# Shaping an antibody against a cyclophilin-like domain

The surface this antibody Fv covers consists of a short, lysine-rich helical stretch, a loop carrying both polar and charged side chains, and a few nearby hydrophobic residues. It belongs to a cyclophilin TM1367-like domain-containing protein from Chloroflexota. All structures and outcomes here come from computation, not from experiment.

Target sequence: MEGRKIRIEIEGLEFTIEINSTQLADLVWDKLPMEASINLWGDEIYFQTDIEFEPNDLKQVVGIGDVAFWPPGKALCLFFGQTPMSTRDEIRPASGVDVFGKLLVEPKLLKVVKPGQSINLAKVQDLS

Starting antibody: VH: EVQLQQSGVELVRAGSSVKMSCKASGYTFTGYAMNWVKQRPGQGLEWIGYNLPNYNFTAYNEKFKGKTTLTVDKSSSTAYMQLRSLTSEDSAVYFCAREILRRQTFAFDYWGQGTTLTVSS VL: DIQMTQIPSSLSASLGDRVSISCRASQDVFYNLNWYQQKPDGTIKLLIYFADTLESGVPSRFSGSGSGTDYSLTISNLEQEDIATYFCQQSFDVPETFGGGTKLEIK

Predicted starting complex, target first:
Amino acid sequence: MEGRKIRIEIEGLEFTIEINSTQLADLVWDKLPMEASINLWGDEIYFQTDIEFEPNDLKQVVGIGDVAFWPPGKALCLFFGQTPMSTRDEIRPASGVDVFGKLLVEPKLLKVVKPGQSINLAKVQDLS
Amino acid sequence: EVQLQQSGVELVRAGSSVKMSCKASGYTFTGYAMNWVKQRPGQGLEWIGYNLPNYNFTAYNEKFKGKTTLTVDKSSSTAYMQLRSLTSEDSAVYFCAREILRRQTFAFDYWGQGTTLTVSS
Amino acid sequence: DIQMTQIPSSLSASLGDRVSISCRASQDVFYNLNWYQQKPDGTIKLLIYFADTLESGVPSRFSGSGSGTDYSLTISNLEQEDIATYFCQQSFDVPETFGGGTKLEIK
């Protein structure tokens, strides 16, 4: 089953993510479009949202390309490499996250983003 | 077999420009970043920048941003580097290198043979 | 920019020796530390990536170690073909940066 896709733009950099069919993913979808200013924490882009959600399956280890929700900051997170909490073999968020999507982009692309840049998220238009 | 074949030795006058090439074979060109690296005689290696061919994206080391233009031709699997306003400081060997993600890190797994540029006054 | 300090800049050793090369980053690179060998003819190849993982085809006498800001390359049982200049590279942050190199000679 093909997942819903979100277009992301960061100052001329454009790519997509694919989200799953969970309740969290539906909440994210229904809040689109979004605009925010990004923060970086190692190889993690994150930004605060107004999403209210209490996950019941939090992950302490993530992978390169995971897209997640971090409840304490009500933040969306894009993981593209190691974070300050990572171990040698595990990429770790600051605390448990709910993974609901994946990047459809080469992680190298995200290495050039800077804190404070604008991020825009929108539904991928359906062309027929 | 992965190969990166660079264009030949360049001898050029100061103030001119030069464009050198790096032809890739043995892999899907658009699947990997192509980097460029400078080595002046008796000095270390300096990263210039890369192209991500599949994304039509180029990143530069800020030090080289006004000096270089990095392009690709996907139909010929060839990367190009143009250097402009040449001075003696541009005399160096220039390498292209493919970059790959392995075990959560990026590394340059295949290198071209290098192109020697000599800038004469 | 992350500065990479590589020590020593040159070294001379005998066949069969064990030598080590130090690479220090100005900030944590989270194991994103690679080692390259440049032969006297100018050709460059990857030896080690992710601090300690050997690239395919690299002899097991090469090993890497370290974490945080401090990394090292060790060559045991030195052979004539190991005459080269060795460079470390951090690939964590843009711009990617290299150490100054270590020229190894066999006496």

Residues are numbered sequentially along each chain, not by an antibody scheme. Each round is compared with the parent, the best design up to that point.

## The light-chain loops

Round 1. Light-chain Tyr31, in CDR-L1, rests against target Arg88. True or false: would Y31W boost predicted affinity?

Result: True, predicted affinity goes up, and this variant becomes the parent. Trp31 touches target Thr87 as well as Arg88. The broader indole probably covers more of this loop while still offering arginine an aromatic face.

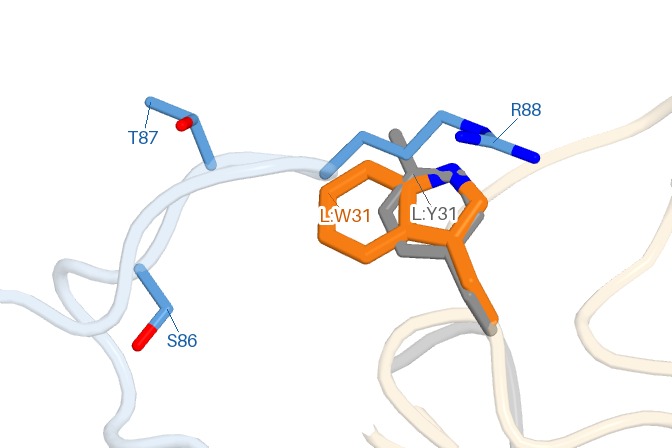
Light-chain Y31W beside target Ser86, Thr87 and Arg88, with the old side chain gray, the new one orange and target residues blue. Only one of the repeated predictions is pictured each time, with dashes for its possible hydrogen bonds; a bond that most other predictions lack is treated as absent in the text.

Round 2. Light-chain Phe30 lies on target Gln82, Thr83 and Pro84. Light-chain Phe92, in CDR-L3, covers target Gly42 and Asp43, and its backbone hydrogen-bonds to Lys111. Do F30Y and F92W together help or harm modelled binding?

Result: Neither, really, so the parent stays. Tyr30 lets go of target Thr83, while Trp92 keeps the old contacts and adds Gln82. Both rings may be tolerated, or their effects may cancel.

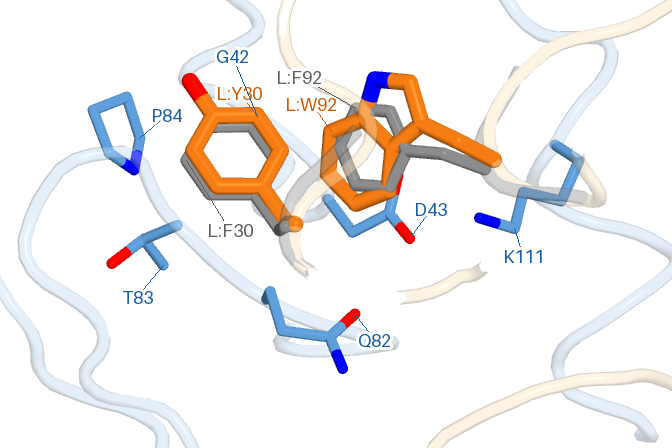
Light-chain F30Y and F92W with target Gly42, Asp43, Gln82, Thr83, Pro84 and Lys111.

Round 3. Light-chain Val94, in CDR-L3, sits against target Lys111. Gain, loss or no change in predicted binding from V94Y?

Result: A large predicted loss. Tyr94 touches target Lys108, Lys111 and Val112 and hydrogen-bonds to Lys108, so a shortage of contacts is not the explanation. The ring may crowd a site suited to something compact.

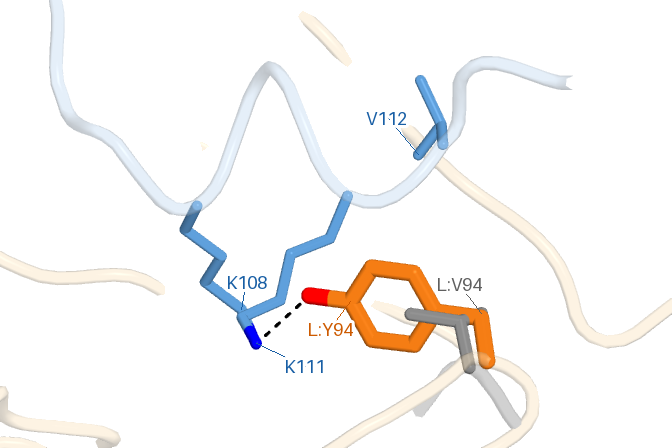
Light-chain V94Y near target Lys108, Lys111 and Val112.

Round 4. Light-chain Phe92 spans target Gly42 and Asp43, with its backbone bonded to Lys111. Does the F92L variant retain, exceed or fall short of the parent's computed binding?

Result: It falls far short in the model. Leu92 keeps the backbone bond but loses the packing, and heavy-chain Gln104 loses its backbone hydrogen bond to target Gln82. A flat ring probably covers the exposed surface at glycine better than branched leucine can.

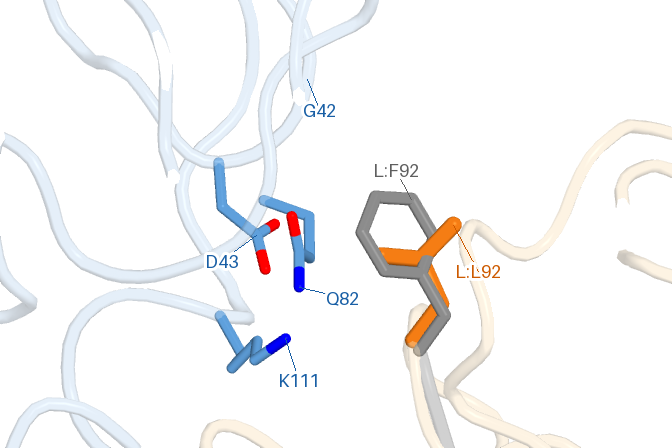
Light-chain F92L with target Gly42, Asp43, Gln82 and Lys111.

Round 5. The ring of light-chain Phe30 runs along target Gln82, Thr83 and Pro84. Is the antibody predicted to bind better with F30I?

Result: No, predicted binding is worse. Ile30 reaches only target Gln82, and light-chain Phe92 slips off target Asp43. Aromatic rings pack well against proline, and losing that pairing is a likely cost.

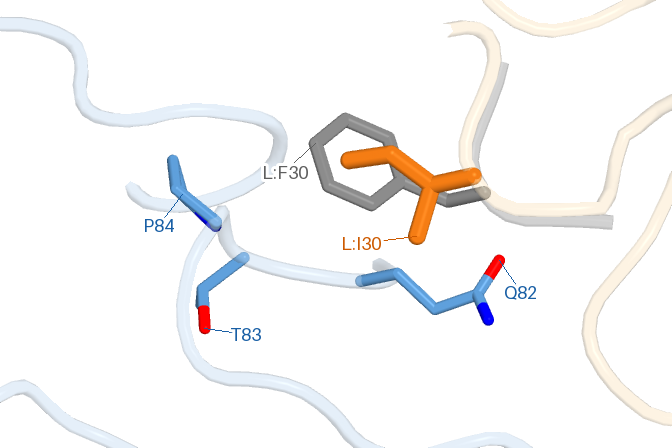
Light-chain F30I beside target Gln82, Thr83 and Pro84.

## The heavy-chain loops and the light-chain rim

Round 6. Heavy-chain Tyr55, in CDR-H2, touches target Val105 and Glu106 and hydrogen-bonds to the Glu106 backbone. Is computed affinity lower or higher after Y55E?

Result: Computed affinity is higher, and Y55E is carried forward. Glu55 keeps the Val105 contact and the hydrogen bond but no longer packs against Glu106. The contacts do not explain the gain. A negative charge may suit the target's nearby lysines, though no new salt bridge appears.

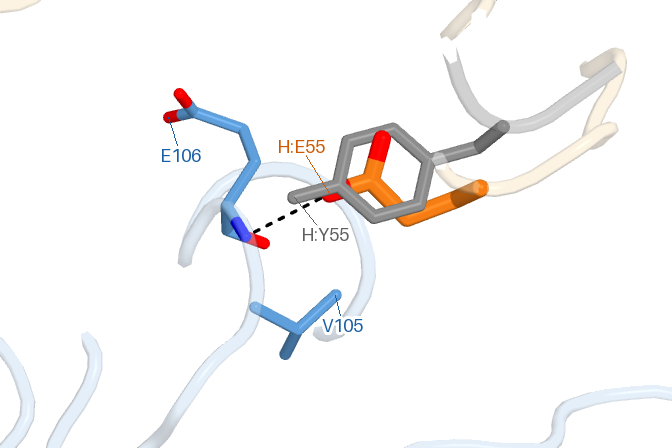
Heavy-chain Y55E next to target Val105 and Glu106.

Round 7. In the current parent, heavy-chain Leu101 of CDR-H3 meets target Ile64. True or false: would L101V raise predicted affinity?

Result: False; predicted affinity drops sharply. Val101 leaves target Ile64 and only grazes Glu106. Valine, one carbon shorter, probably cannot reach the hydrophobic partner.

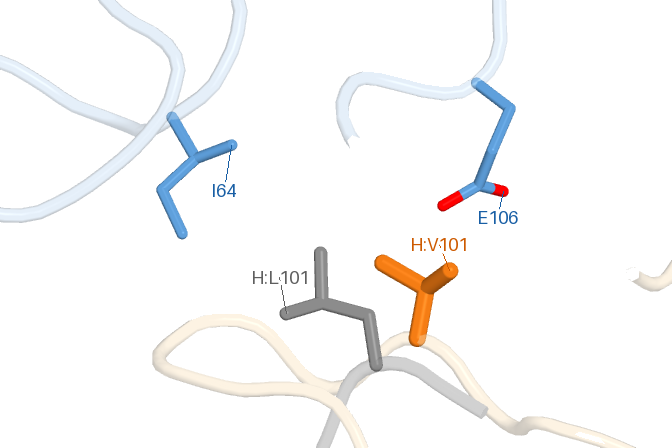
Heavy-chain L101V with target Ile64 and Glu106.

Round 8. Light-chain Phe30 now rests on target Gln82 and Pro84. Does F30W help or harm modelled binding?

Result: It harms modelled binding. Trp30 touches the same residues, so the contacts give no clear reason. The larger ring may fit less comfortably without reaching anything new.

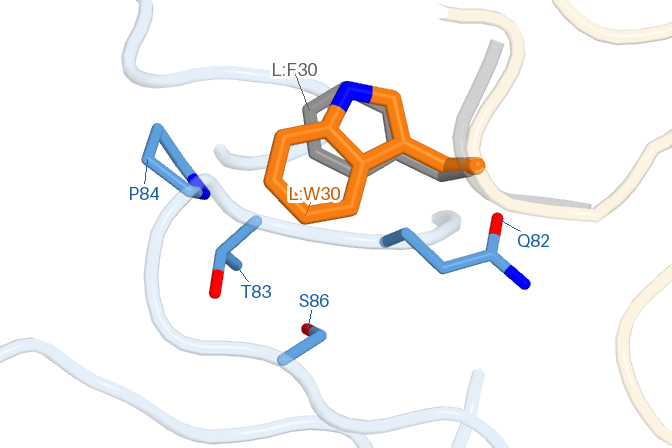
Light-chain F30W near target Gln82, Thr83, Pro84 and Ser86.

Round 9. Heavy-chain Phe106, in CDR-H3, lies against target Glu106, Lys108 and Lys111. Light-chain Asp52, in CDR-L2, forms a salt bridge with target Arg88. Gain, loss or no change in predicted binding from heavy-chain F106Y with light-chain D52Q?

Result: A predicted gain, and both substitutions join the parent. Tyr106 keeps the packing and adds hydrogen bonds to target Glu106 and the Lys108 backbone. Gln52 trades the salt bridge for packing against Arg88, which gains a hydrogen bond from light-chain Thr53. Either set of new contacts could be responsible, since neither substitution is tested alone.

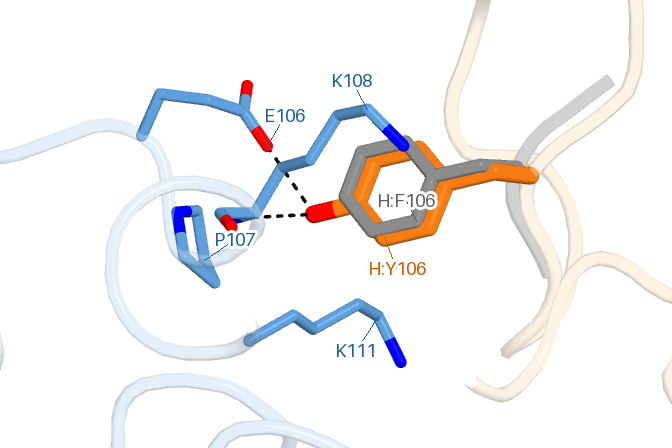
Heavy-chain F106Y among target Glu106, Pro107, Lys108 and Lys111.

Round 10. Heavy-chain Glu55 touches target Val105 and bonds to the Glu106 backbone. Does the E55N variant retain, exceed or fall short of the parent's computed binding?

Result: It falls short in the model. Asn55 merely brushes target Val105 and Leu109, the hydrogen bond is gone, and heavy-chain Phe57 loses target Val112. Asparagine seems too short for the bond that both tyrosine and glutamate make, and the lost charge may also matter.

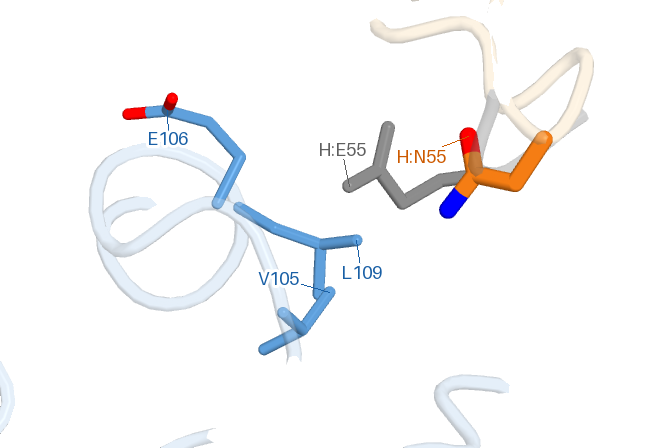
Heavy-chain E55N with target Val105, Glu106 and Leu109.

Round 11. Heavy-chain Ala33, in CDR-H1, sits against target Lys108. Is the antibody expected to bind better with A33K?

Result: No, it is expected to bind far worse. No reliable bound arrangement emerges, so the new contacts are unknown. Lysine plausibly adds bulk and repulsion just where target Lys108 pairs with heavy-chain Glu99 and light-chain Glu96.

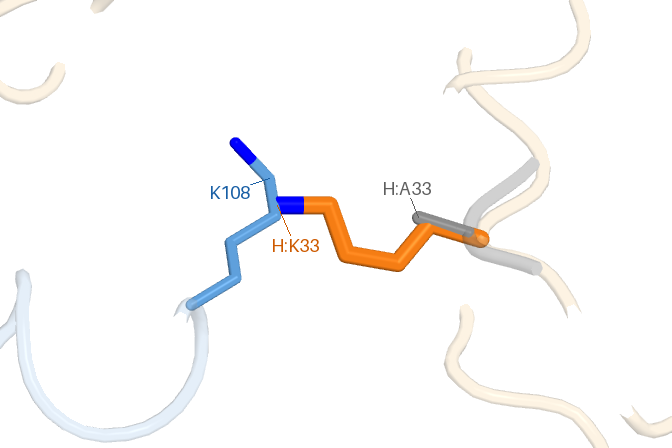
Heavy-chain A33K, laid onto the parent's pose, beside target Lys108.

## Around CDR-L1, CDR-L3 and CDR-H3

Round 12. Light-chain Phe30 covers target Gln82 and Pro84. Is predicted affinity lower or higher after F30S?

Result: Predicted affinity is much lower. Ser30 offers only a backbone hydrogen bond to target Gln82. Heavy-chain Gln104 rearranges, finding new hydrogen bonds to the target loop but leaving Ile64. These polar contacts apparently cannot replace the lost packing.

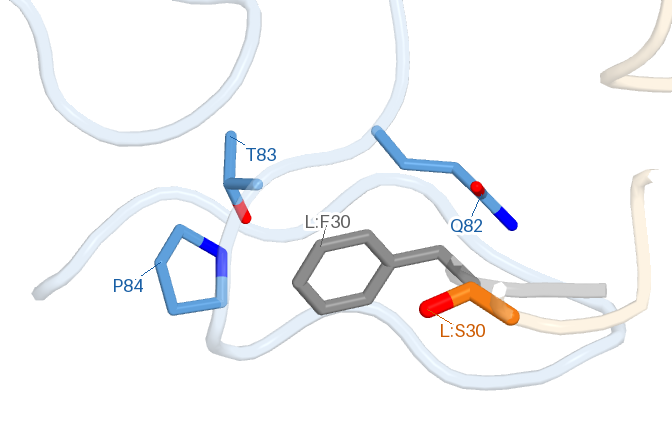
Light-chain F30S beside target Gln82, Thr83 and Pro84.

Round 13. Heavy-chain Leu101 touches target Ile64, and light-chain Phe30 touches target Gln82 and Pro84. True or false: would L101V plus F30L boost computed affinity?

Result: False; computed affinity falls steeply. Val101 has no lasting contact with the target, while Leu30 lies along Gln82, Thr83 and Pro84. L101V alone is very costly in round 7 and could account for this, leaving the effect of F30L uncertain.

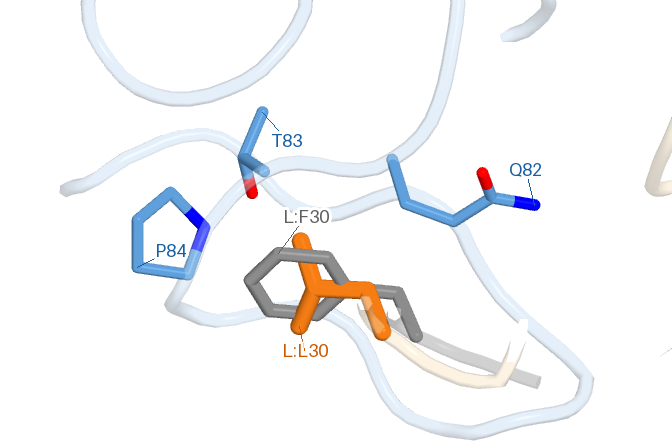
Light-chain F30L against target Gln82, Thr83 and Pro84.

Round 14. Light-chain Ser91, in CDR-L3, only skims target Lys111. Does S91T help or harm modelled binding?

Result: Neither, really, in the model, and the parent is kept. Thr91 is just as marginal a contact, so its extra methyl group probably has little to act on.

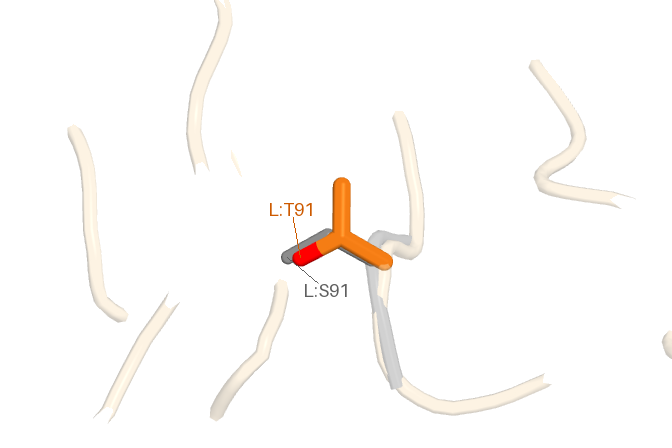
Light-chain S91T, with no target residue close enough to be drawn.

Round 15. Light-chain Trp31 lies over target Thr87 and Arg88. Gain, loss or no change in predicted binding from W31Y?

Result: A predicted loss. Tyr31 holds target Arg88 but gives up Thr87. This mirrors round 1 and supports the idea that the indole's extra reach matters.

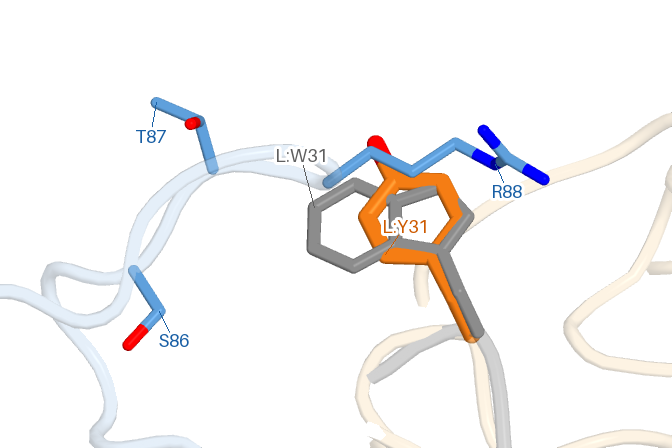
Light-chain W31Y beside target Ser86, Thr87 and Arg88.

## The whole interface

The best design is the parent from round 9, carrying heavy-chain Y55E and F106Y and light-chain Y31W and D52Q. It is predicted to bind far better than the starting antibody, with a confidently modelled interface.

Final antibody: VH: EVQLQQSGVELVRAGSSVKMSCKASGYTFTGYAMNWVKQRPGQGLEWIGYNLPNENFTAYNEKFKGKTTLTVDKSSSTAYMQLRSLTSEDSAVYFCAREILRRQTYAFDYWGQGTTLTVSS VL: DIQMTQIPSSLSASLGDRVSISCRASQDVFWNLNWYQQKPDGTIKLLIYFAQTLESGVPSRFSGSGSGTDYSLTISNLEQEDIATYFCQQSFDVPETFGGGTKLEIK

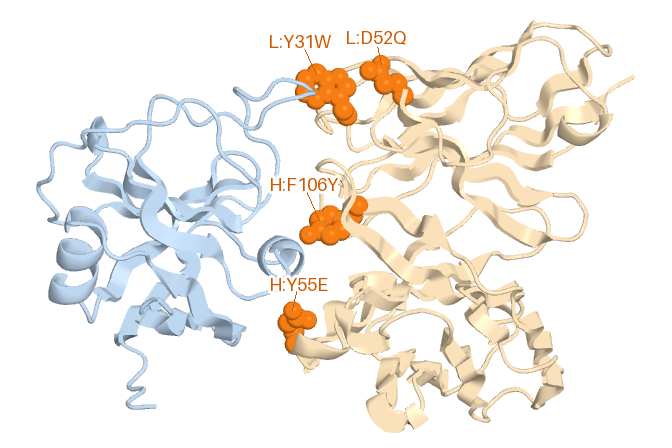
The final complex, with the target pale blue, the antibody pale orange and side chains that differ from the start as orange spheres.

What does this target want? At its helical stretch, the predictions favor an acidic, uncrowded site for Lys108, formed by heavy-chain Glu99 and light-chain Glu96 (neither is varied here), with small heavy-chain Ala33 and compact light-chain Val94 nearby. They prefer glutamate at heavy-chain 55, reaching the target Glu106 backbone. Heavy-chain Tyr106 is favored together with light-chain Gln52, so the salt bridge to target Arg88 appears dispensable in that combination.

Elsewhere the predictions favor well-sized packing: light-chain Trp31 over target Thr87 and Arg88, light-chain Phe30 on Gln82 and Pro84, an aromatic ring at light-chain 92 over Gly42 and Asp43, and heavy-chain Leu101 against Ile64. They argue against added bulk or positive charge beside target Lys108, shorter side chains at heavy-chain 55 and 101, leucine at light-chain 92, and isoleucine, serine or tryptophan at light-chain 30.